# Nanobody mutations against a DUF695 protein

The target is a DUF695 domain-containing protein from Atheliaceae.

Target sequence: MSFDPLPEHLMPVPGTRILPPVLHYGYAVPLDRIMSLDVLRPTPKRASPSTFLIARTVRQASEWLQENVFKARVVTATVMDDQAKFVFSLYTNYTAEERNGRADVCAVEEKVRDWLSTEGVDMEAKWYVDGDDWYWRWATASR

Starting nanobody, numbered sequentially like the target: DVQLVESGGGLVQPGGSLRLSCAASESYLEFMTIAWYRQGPGEQRELVAVIRTNGKTEYADSVKGRFTISRDNAKNMVYLLMSNLRPEDTAVYYCNRGFGEPWGQGTQVTVSS

This is the structural model for those sequences.
Amino acid sequence: MSFDPLPEHLMPVPGTRILPPVLHYGYAVPLDRIMSLDVLRPTPKRASPSTFLIARTVRQASEWLQENVFKARVVTATVMDDQAKFVFSLYTNYTAEERNGRADVCAVEEKVRDWLSTEGVDMEAKWYVDGDDWYWRWATASR
Amino acid sequence: DVQLVESGGGLVQPGGSLRLSCAASESYLEFMTIAWYRQGPGEQRELVAVIRTNGKTEYADSVKGRFTISRDNAKNMVYLLMSNLRPEDTAVYYCNRGFGEPWGQGTQVTVSS
């Protein structure tokens, strides 16, 4: 599930009692695309891999790309979608005011787009719902 | 789309207990944050409990200390254990994995003398 542009009701409003879900602005890649990388070849022993194996593989892929391809830190997160995906996240609906248009964010985006192009993937950045923080939560709950 | 099926509801006396179950066919709930919601007569659907992929849980204030959400990855199930039930807990209970839609049929919990 993705949005372009971000719906106004999903922007956090200071002082409200209910906080919107977390959404990421960035580039979402299917998990099987990442699991096909030679350095990360999985070895599942059952019909589908465990949460631990998947999490390890995604972490290894992210670390390898950051060190060898992007030469920069790139935030990743799982996202709400029909397929297992993760997003290279530039910012969220909670940080967009601070980060949109910053030179360091633009530089990271360029590196992510360049890598995706070399992988034969042509996509635009969109808003994706976070795979864990997809619900509206009480602002009065403990931090 | 992942479809979730709720079960385990019923009629129970005040102070009683029930365990609700949330199941999905051919999908792995361990990769999903799962939430229980409820909708009482004439009321809006409200969030009751959440279990995140890392196992952390959150609860509505009205059920804290009485309800426990849990996950059994081997059985691909999420549960809501409801203890010390009160008449105001009467509702249709739904589990959900997504940003709203679609909702299952839910399971009715009725707490009465």

All structures and binding changes here are computed predictions, and none has been checked by experiment.

## 1. Gly98→Pro

Problem: Gly98, in the binder's CDR3, only grazes target Met80 and Trp134. What does Gly98→Pro do?

Solution: A large loss is predicted, and the mutant has no reliable pose. Proline may forbid a backbone shape that glycine allows.

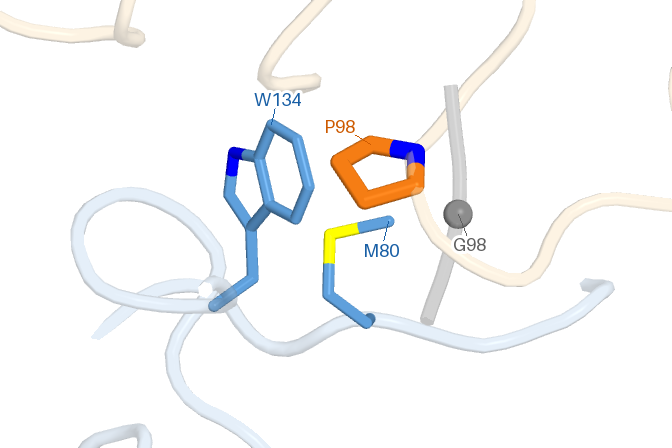
Gly98→Pro near target Met80 and Trp134, with the old residue gray, the new one orange and target residues blue. Throughout, dashed lines are the polar contacts of just the one model drawn; only those that persist from model to model count as bonds in the text.

## 2. Phe99→Leu

Problem: CDR3's Phe99 rests against target Met1, Phe3, Leu10, Pro21 and Val129. How does Phe99→Leu fare?

Solution: Predicted binding is essentially unchanged. Leucine keeps only the Val129 contact, suggesting that this hydrophobic patch need not be fully covered.

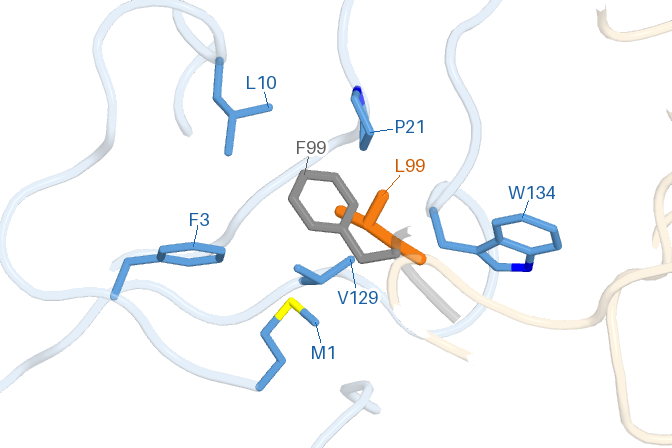
Phe99→Leu with target Met1, Phe3, Leu10, Pro21, Val129 and Trp134.

## 3. Gly100→Leu

Problem: Gly100 in CDR3 has no lasting target contact. What follows from Gly100→Leu?

Solution: Predicted affinity holds level, so the starting sequence stays. Leu100 reaches target Met1, while binder Phe99 trades Met1 for Trp134, so contacts may simply be redistributed.

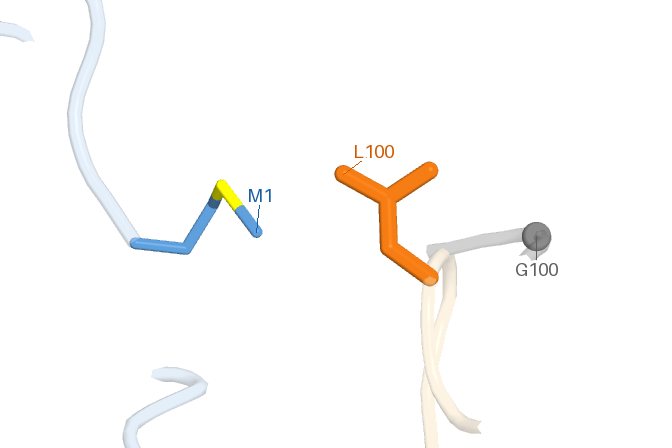
Gly100→Leu beside target Met1.

## 4. Met32→Tyr and Gly100→Leu

Problem: Neither Met32 in CDR1 nor Gly100 steadily touches the target. What if Met32→Tyr and Gly100→Leu are combined?

Solution: The modelled interaction gets stronger, and this mutant becomes the parent sequence. Tyr32 lies against target Met80 and Gly131 and hydrogen-bonds to the Val79 backbone, while Leu100 meets Met1. Binder Thr33 adds a backbone hydrogen bond with target Gly131. Since Gly100→Leu alone was neutral, the tyrosine probably drives the gain, though it may need its partner.

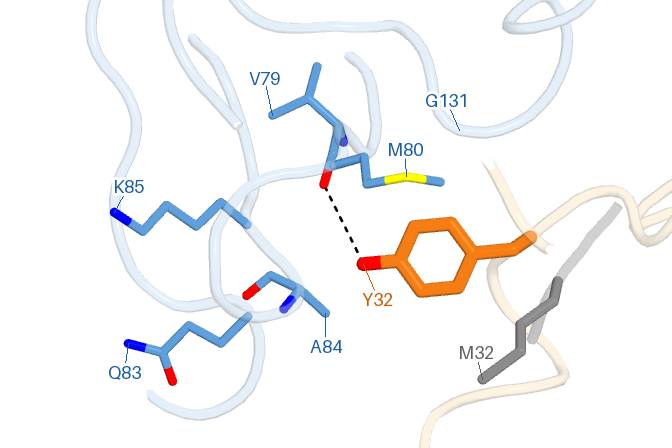
Met32→Tyr near target Val79, Met80 and Gly131.

## 5. Phe31→Ile

Problem: In the parent sequence, CDR1's Phe31 leans on target Leu31. What is the effect of Phe31→Ile?

Solution: The mutation is predicted to boost binding and is carried forward. Ile31 settles against target Ile54 and Thr78, and binder Tyr28 also reaches Ile54. The compact, branched side chain seems to seat CDR1 better, even though Tyr32 loses its hydrogen bond to target Val79.

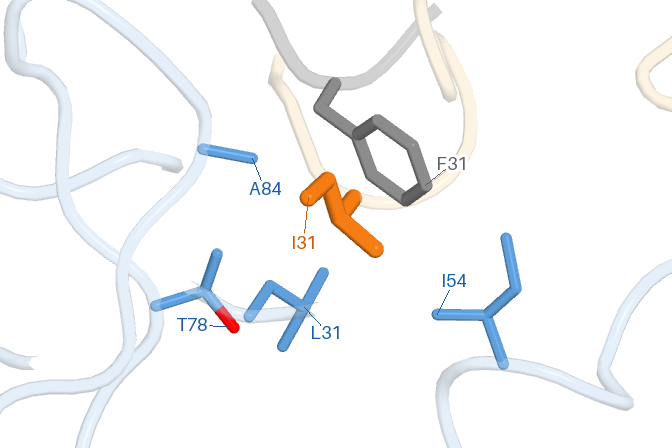
Phe31→Ile with target Leu31, Ile54, Thr78 and Ala84.

## 6. Gly98→Pro

Problem: Binder Gly98 still just brushes target Met80 and Trp134. How does Gly98→Pro behave in the current parent sequence?

Solution: Predicted affinity decreases sharply. Pro98 presses on target Trp134, but the pose shifts, separating binder Ile31 from target Thr78 and binder Leu100 from target Met1. The rigid ring probably distorts the loop.

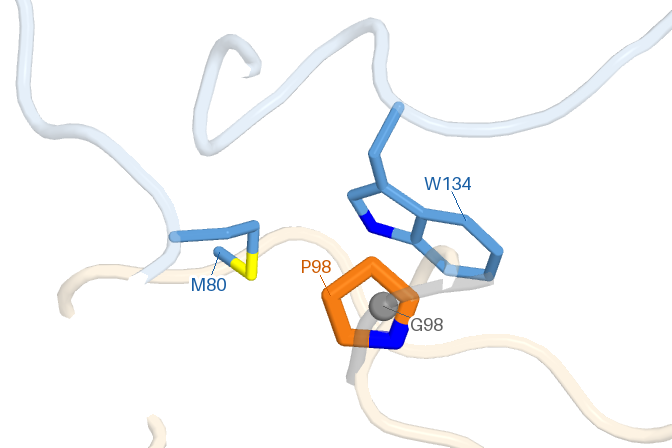
Gly98→Pro beside target Met80 and Trp134.

## 7. Asn96→Gly

Problem: Asn96 in CDR3 makes only glancing contact with target Trp134. Does Asn96→Gly matter?

Solution: There is no appreciable predicted change. Glycine skims Trp134 too, so the asparagine side chain appears dispensable. Binder Tyr32 regains its hydrogen bond to target Val79 without evident benefit.

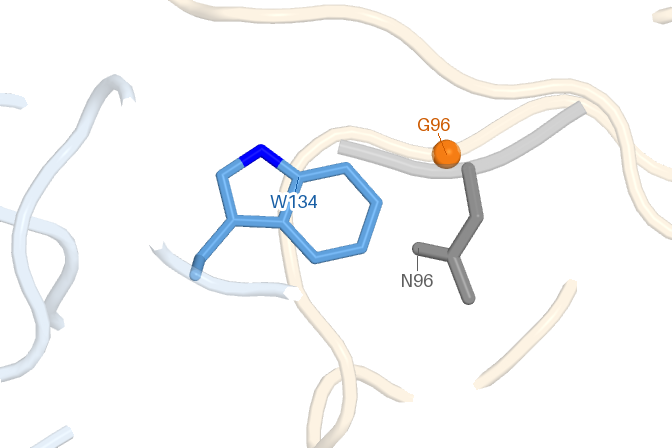
Asn96→Gly near target Trp134.

## 8. Gly98→Leu

Problem: Binder Gly98 lightly touches target Met80 and Trp134. What happens with Gly98→Leu?

Solution: Predicted binding is greatly reduced, and the mutant cannot be placed with confidence. Taken with the proline results, this suggests that the position needs glycine's small size or backbone freedom.

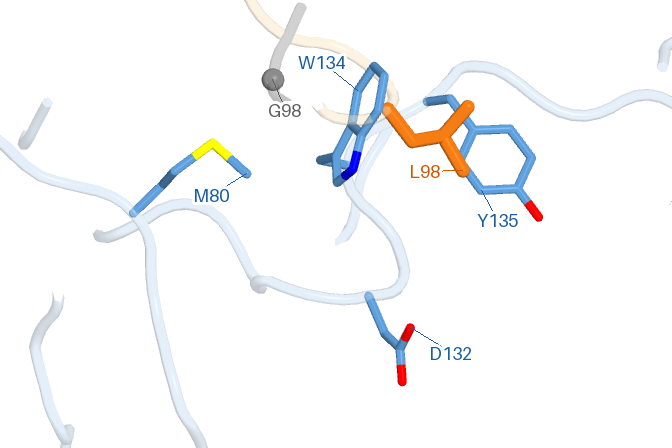
Gly98→Leu laid onto the parent sequence's pose, with target Met80, Asp132, Trp134 and Tyr135.

## 9. Tyr59→Gln

Problem: Tyr59 in CDR2 has no consistent contact with the target. What comes of Tyr59→Gln?

Solution: The modelled interaction stays about as strong. Glutamine makes no steady contact either, so the position probably lies outside the working interface.

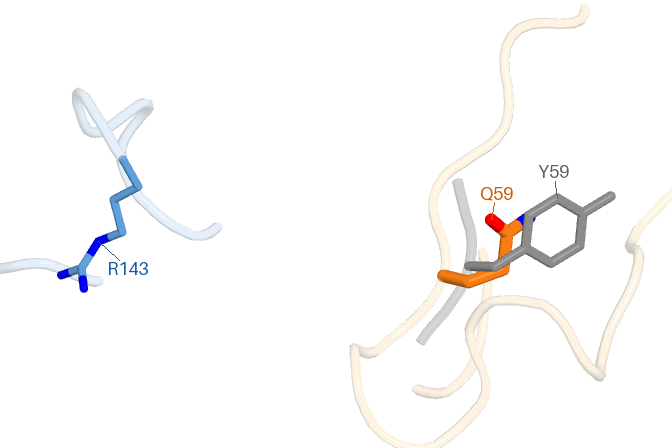
Tyr59→Gln shown with target Arg143.

## 10. Phe99→Trp

Problem: Binder Phe99 now sits against target Leu10, Pro21, Val129 and Trp134. How does Phe99→Trp compare?

Solution: Predicted affinity hardly moves. Trp99 covers target Met1, Phe3, Leu10, Pro21 and Val129 and hydrogen-bonds to the Trp134 backbone, while binder Arg97 bonds to the backbone of target Asp81. As with leucine, contact area does not track the outcome, so this patch seems to accept hydrophobic residues of various sizes.

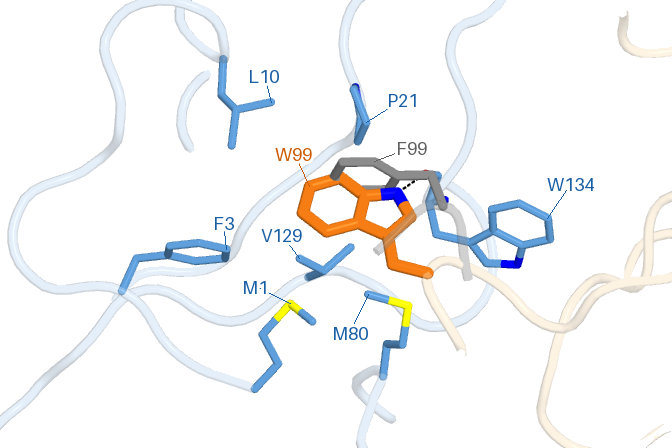
Phe99→Trp with target Met1, Phe3, Leu10, Pro21, Val129 and Trp134.

## 11. Tyr28→Phe

Problem: CDR1's Tyr28 lies against target Ile54. What does Tyr28→Phe change?

Solution: Predicted binding is much the same. Phe28 keeps Ile54 and adds target Leu31, which suggests that the hydroxyl contributes little on this nonpolar surface.

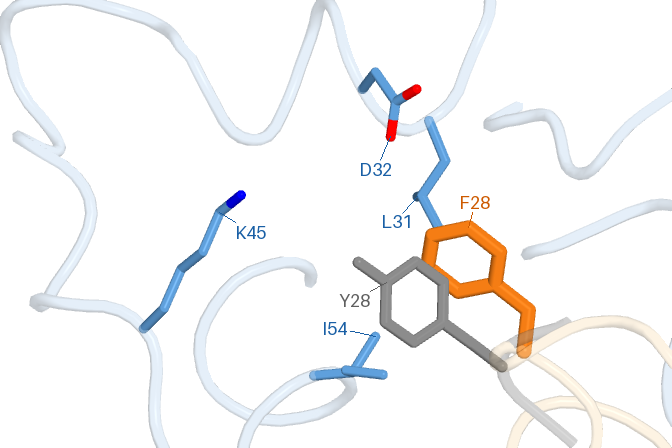
Tyr28→Phe near target Leu31 and Ile54.

## 12. Thr33→Asn

Problem: Thr33 in CDR1 hydrogen-bonds to the side chain and backbone of target Asp132, bonds through its own backbone to Gly131 and Trp134, and nestles against Asp132, Trp134 and Tyr135. What is the result of Thr33→Asn?

Solution: The mutation is predicted to diminish binding severely, and no dependable pose emerges. Asparagine is also polar, but its longer amide probably cannot fit this close network.

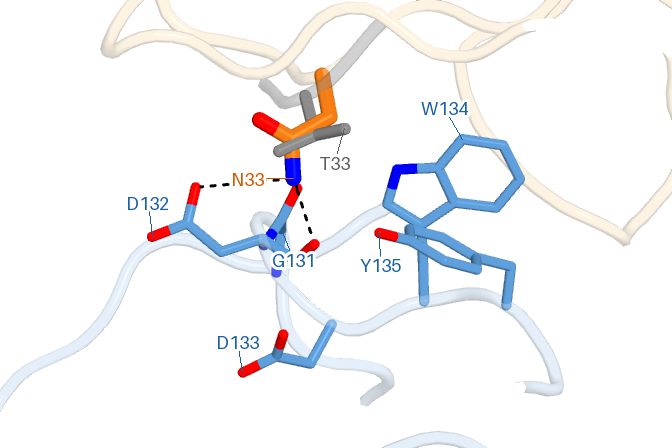
Thr33→Asn beside the target loop from Gly131 to Tyr135.

## 13. Thr33→Ser

Problem: Binder Thr33 hydrogen-bonds to target Gly131, Asp132 and Trp134 and touches Tyr135. What about Thr33→Ser?

Solution: Predicted affinity is about unchanged, and threonine stays. Serine preserves the hydrogen bonds but loses the Tyr135 contact, and binder Phe99 replaces Leu100 against target Met1. A short side chain bearing a hydroxyl appears to matter more than threonine's methyl group.

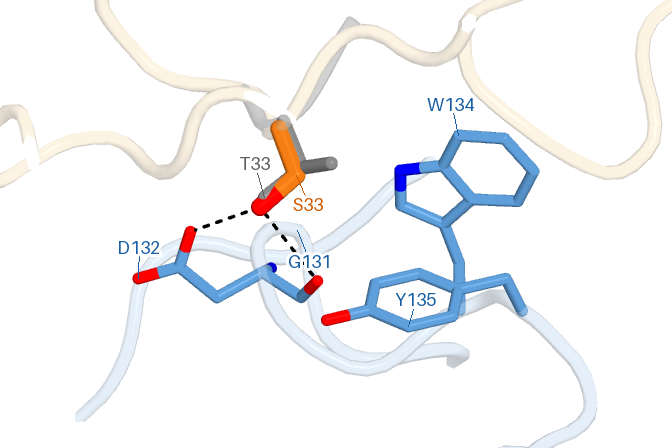
Thr33→Ser with target Gly131, Asp132, Trp134 and Tyr135.

## 14. Tyr32→Glu

Problem: Binder Tyr32 rests on target Met80 and Gly131. What does Tyr32→Glu do?

Solution: The modelled interaction gets much weaker. Glu32 finds no steady partner and the pose moves. Binder residues 28, 30 and 31 leave target Ile54, while framework Leu47 and Ala60 meet target Trp138. Losing the ring likely unseats CDR1, and a negative charge may be unwelcome near target Asp132.

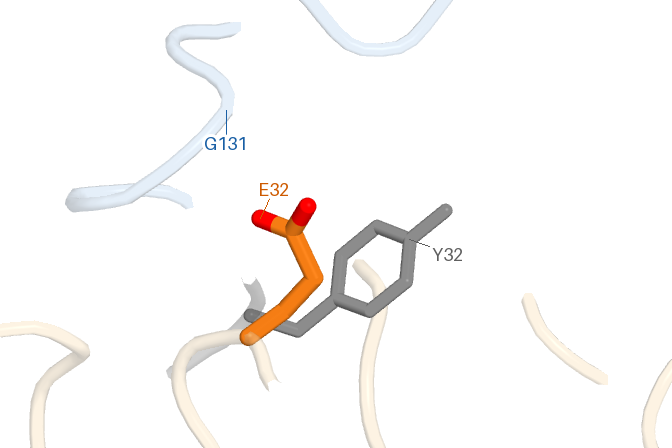
Tyr32→Glu near target Gly131, with the old binder laid onto the new pose.

## 15. Glu101→Ala

Problem: Glu101 in CDR3 has no persistent target contact. How does Glu101→Ala turn out?

Solution: There is a predicted gain, and the mutant becomes the parent sequence. Ala101 has no steady contact either, but binder Arg52 now forms a salt bridge with target Asp132, Phe99 reaches target Trp136, and Leu100 reaches target Val129. The effect seems indirect: removing a negative charge may ease repulsion from the target's aspartates or let CDR3 settle.

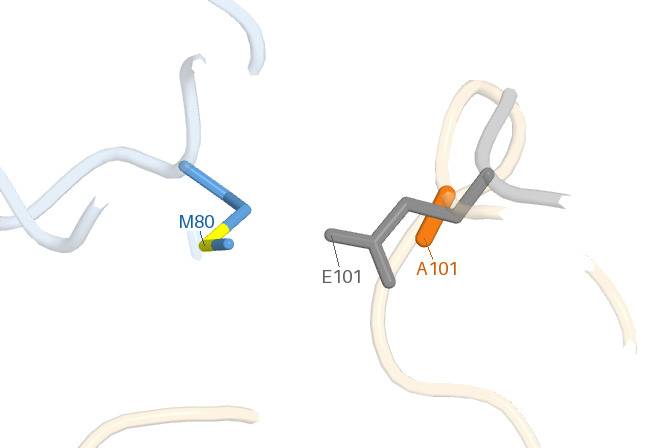
Glu101→Ala shown with target Met80.

## 16. Glu30→Gln and Ile31→His

Problem: In CDR1, Glu30 touches target Ile54, and Ile31 touches Ile54 and Thr78. What happens with Glu30→Gln and Ile31→His together?

Solution: Predicted binding is heavily reduced, and both mutations are dropped. In a shifted pose, Gln30 has no steady contact and His31 lies against target Thr51. Binder Tyr28 leaves target Ile54, and Tyr32 and Thr33 lose target Gly131. Polar histidine may suit the Ile54 surface poorly, but neither mutation was tried alone.

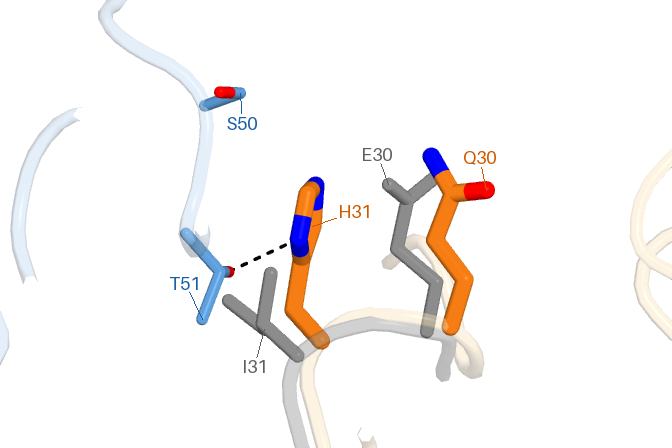
Glu30→Gln and Ile31→His near target Ser50 and Thr51, with the old binder laid onto the new pose.

## What this target wants

The best design is mutant 15, carrying Phe31→Ile, Met32→Tyr, Gly100→Leu and Glu101→Ala. Its interface is modelled with confidence, and its predicted binding is far stronger than the starting nanobody's.

Final sequence: DVQLVESGGGLVQPGGSLRLSCAASESYLEIYTIAWYRQGPGEQRELVAVIRTNGKTEYADSVKGRFTISRDNAKNMVYLLMSNLRPEDTAVYYCNRGFLAPWGQGTQVTVSS

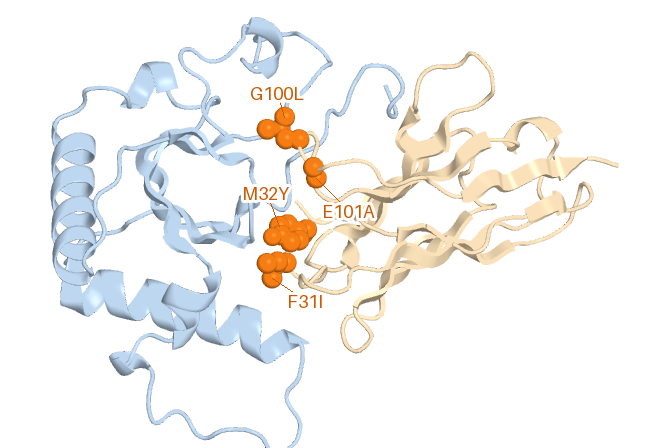
The final complex, with the target pale blue, the binder pale orange and side chains that differ from the start as orange spheres.

The predictions favor a close grip on the target loop from Gly131 to Tyr135, with threonine or serine at binder position 33. Around it, binder Arg52 pairs with target Asp132 and Asp133, Thr53 hydrogen-bonds to Asp132, Ala35 and Tyr37 support Trp134, and Val50 and Glu58 meet Tyr135, although none of these supporting residues was varied.

In CDR1, the models prefer isoleucine at 31 against target Ile54 and Thr78 and tyrosine at 32 against Met80 and Gly131, and accept tyrosine or phenylalanine at 28. In CDR3, they favor glycine at 98, a hydrophobic residue at 99 facing target Val129, and alanine over glutamate at 101. Leu100 extends the hydrophobic contact but showed no predicted benefit alone.

The predictions argue against proline or leucine at 98, asparagine at 33, glutamate at 32, and Gln30 combined with His31.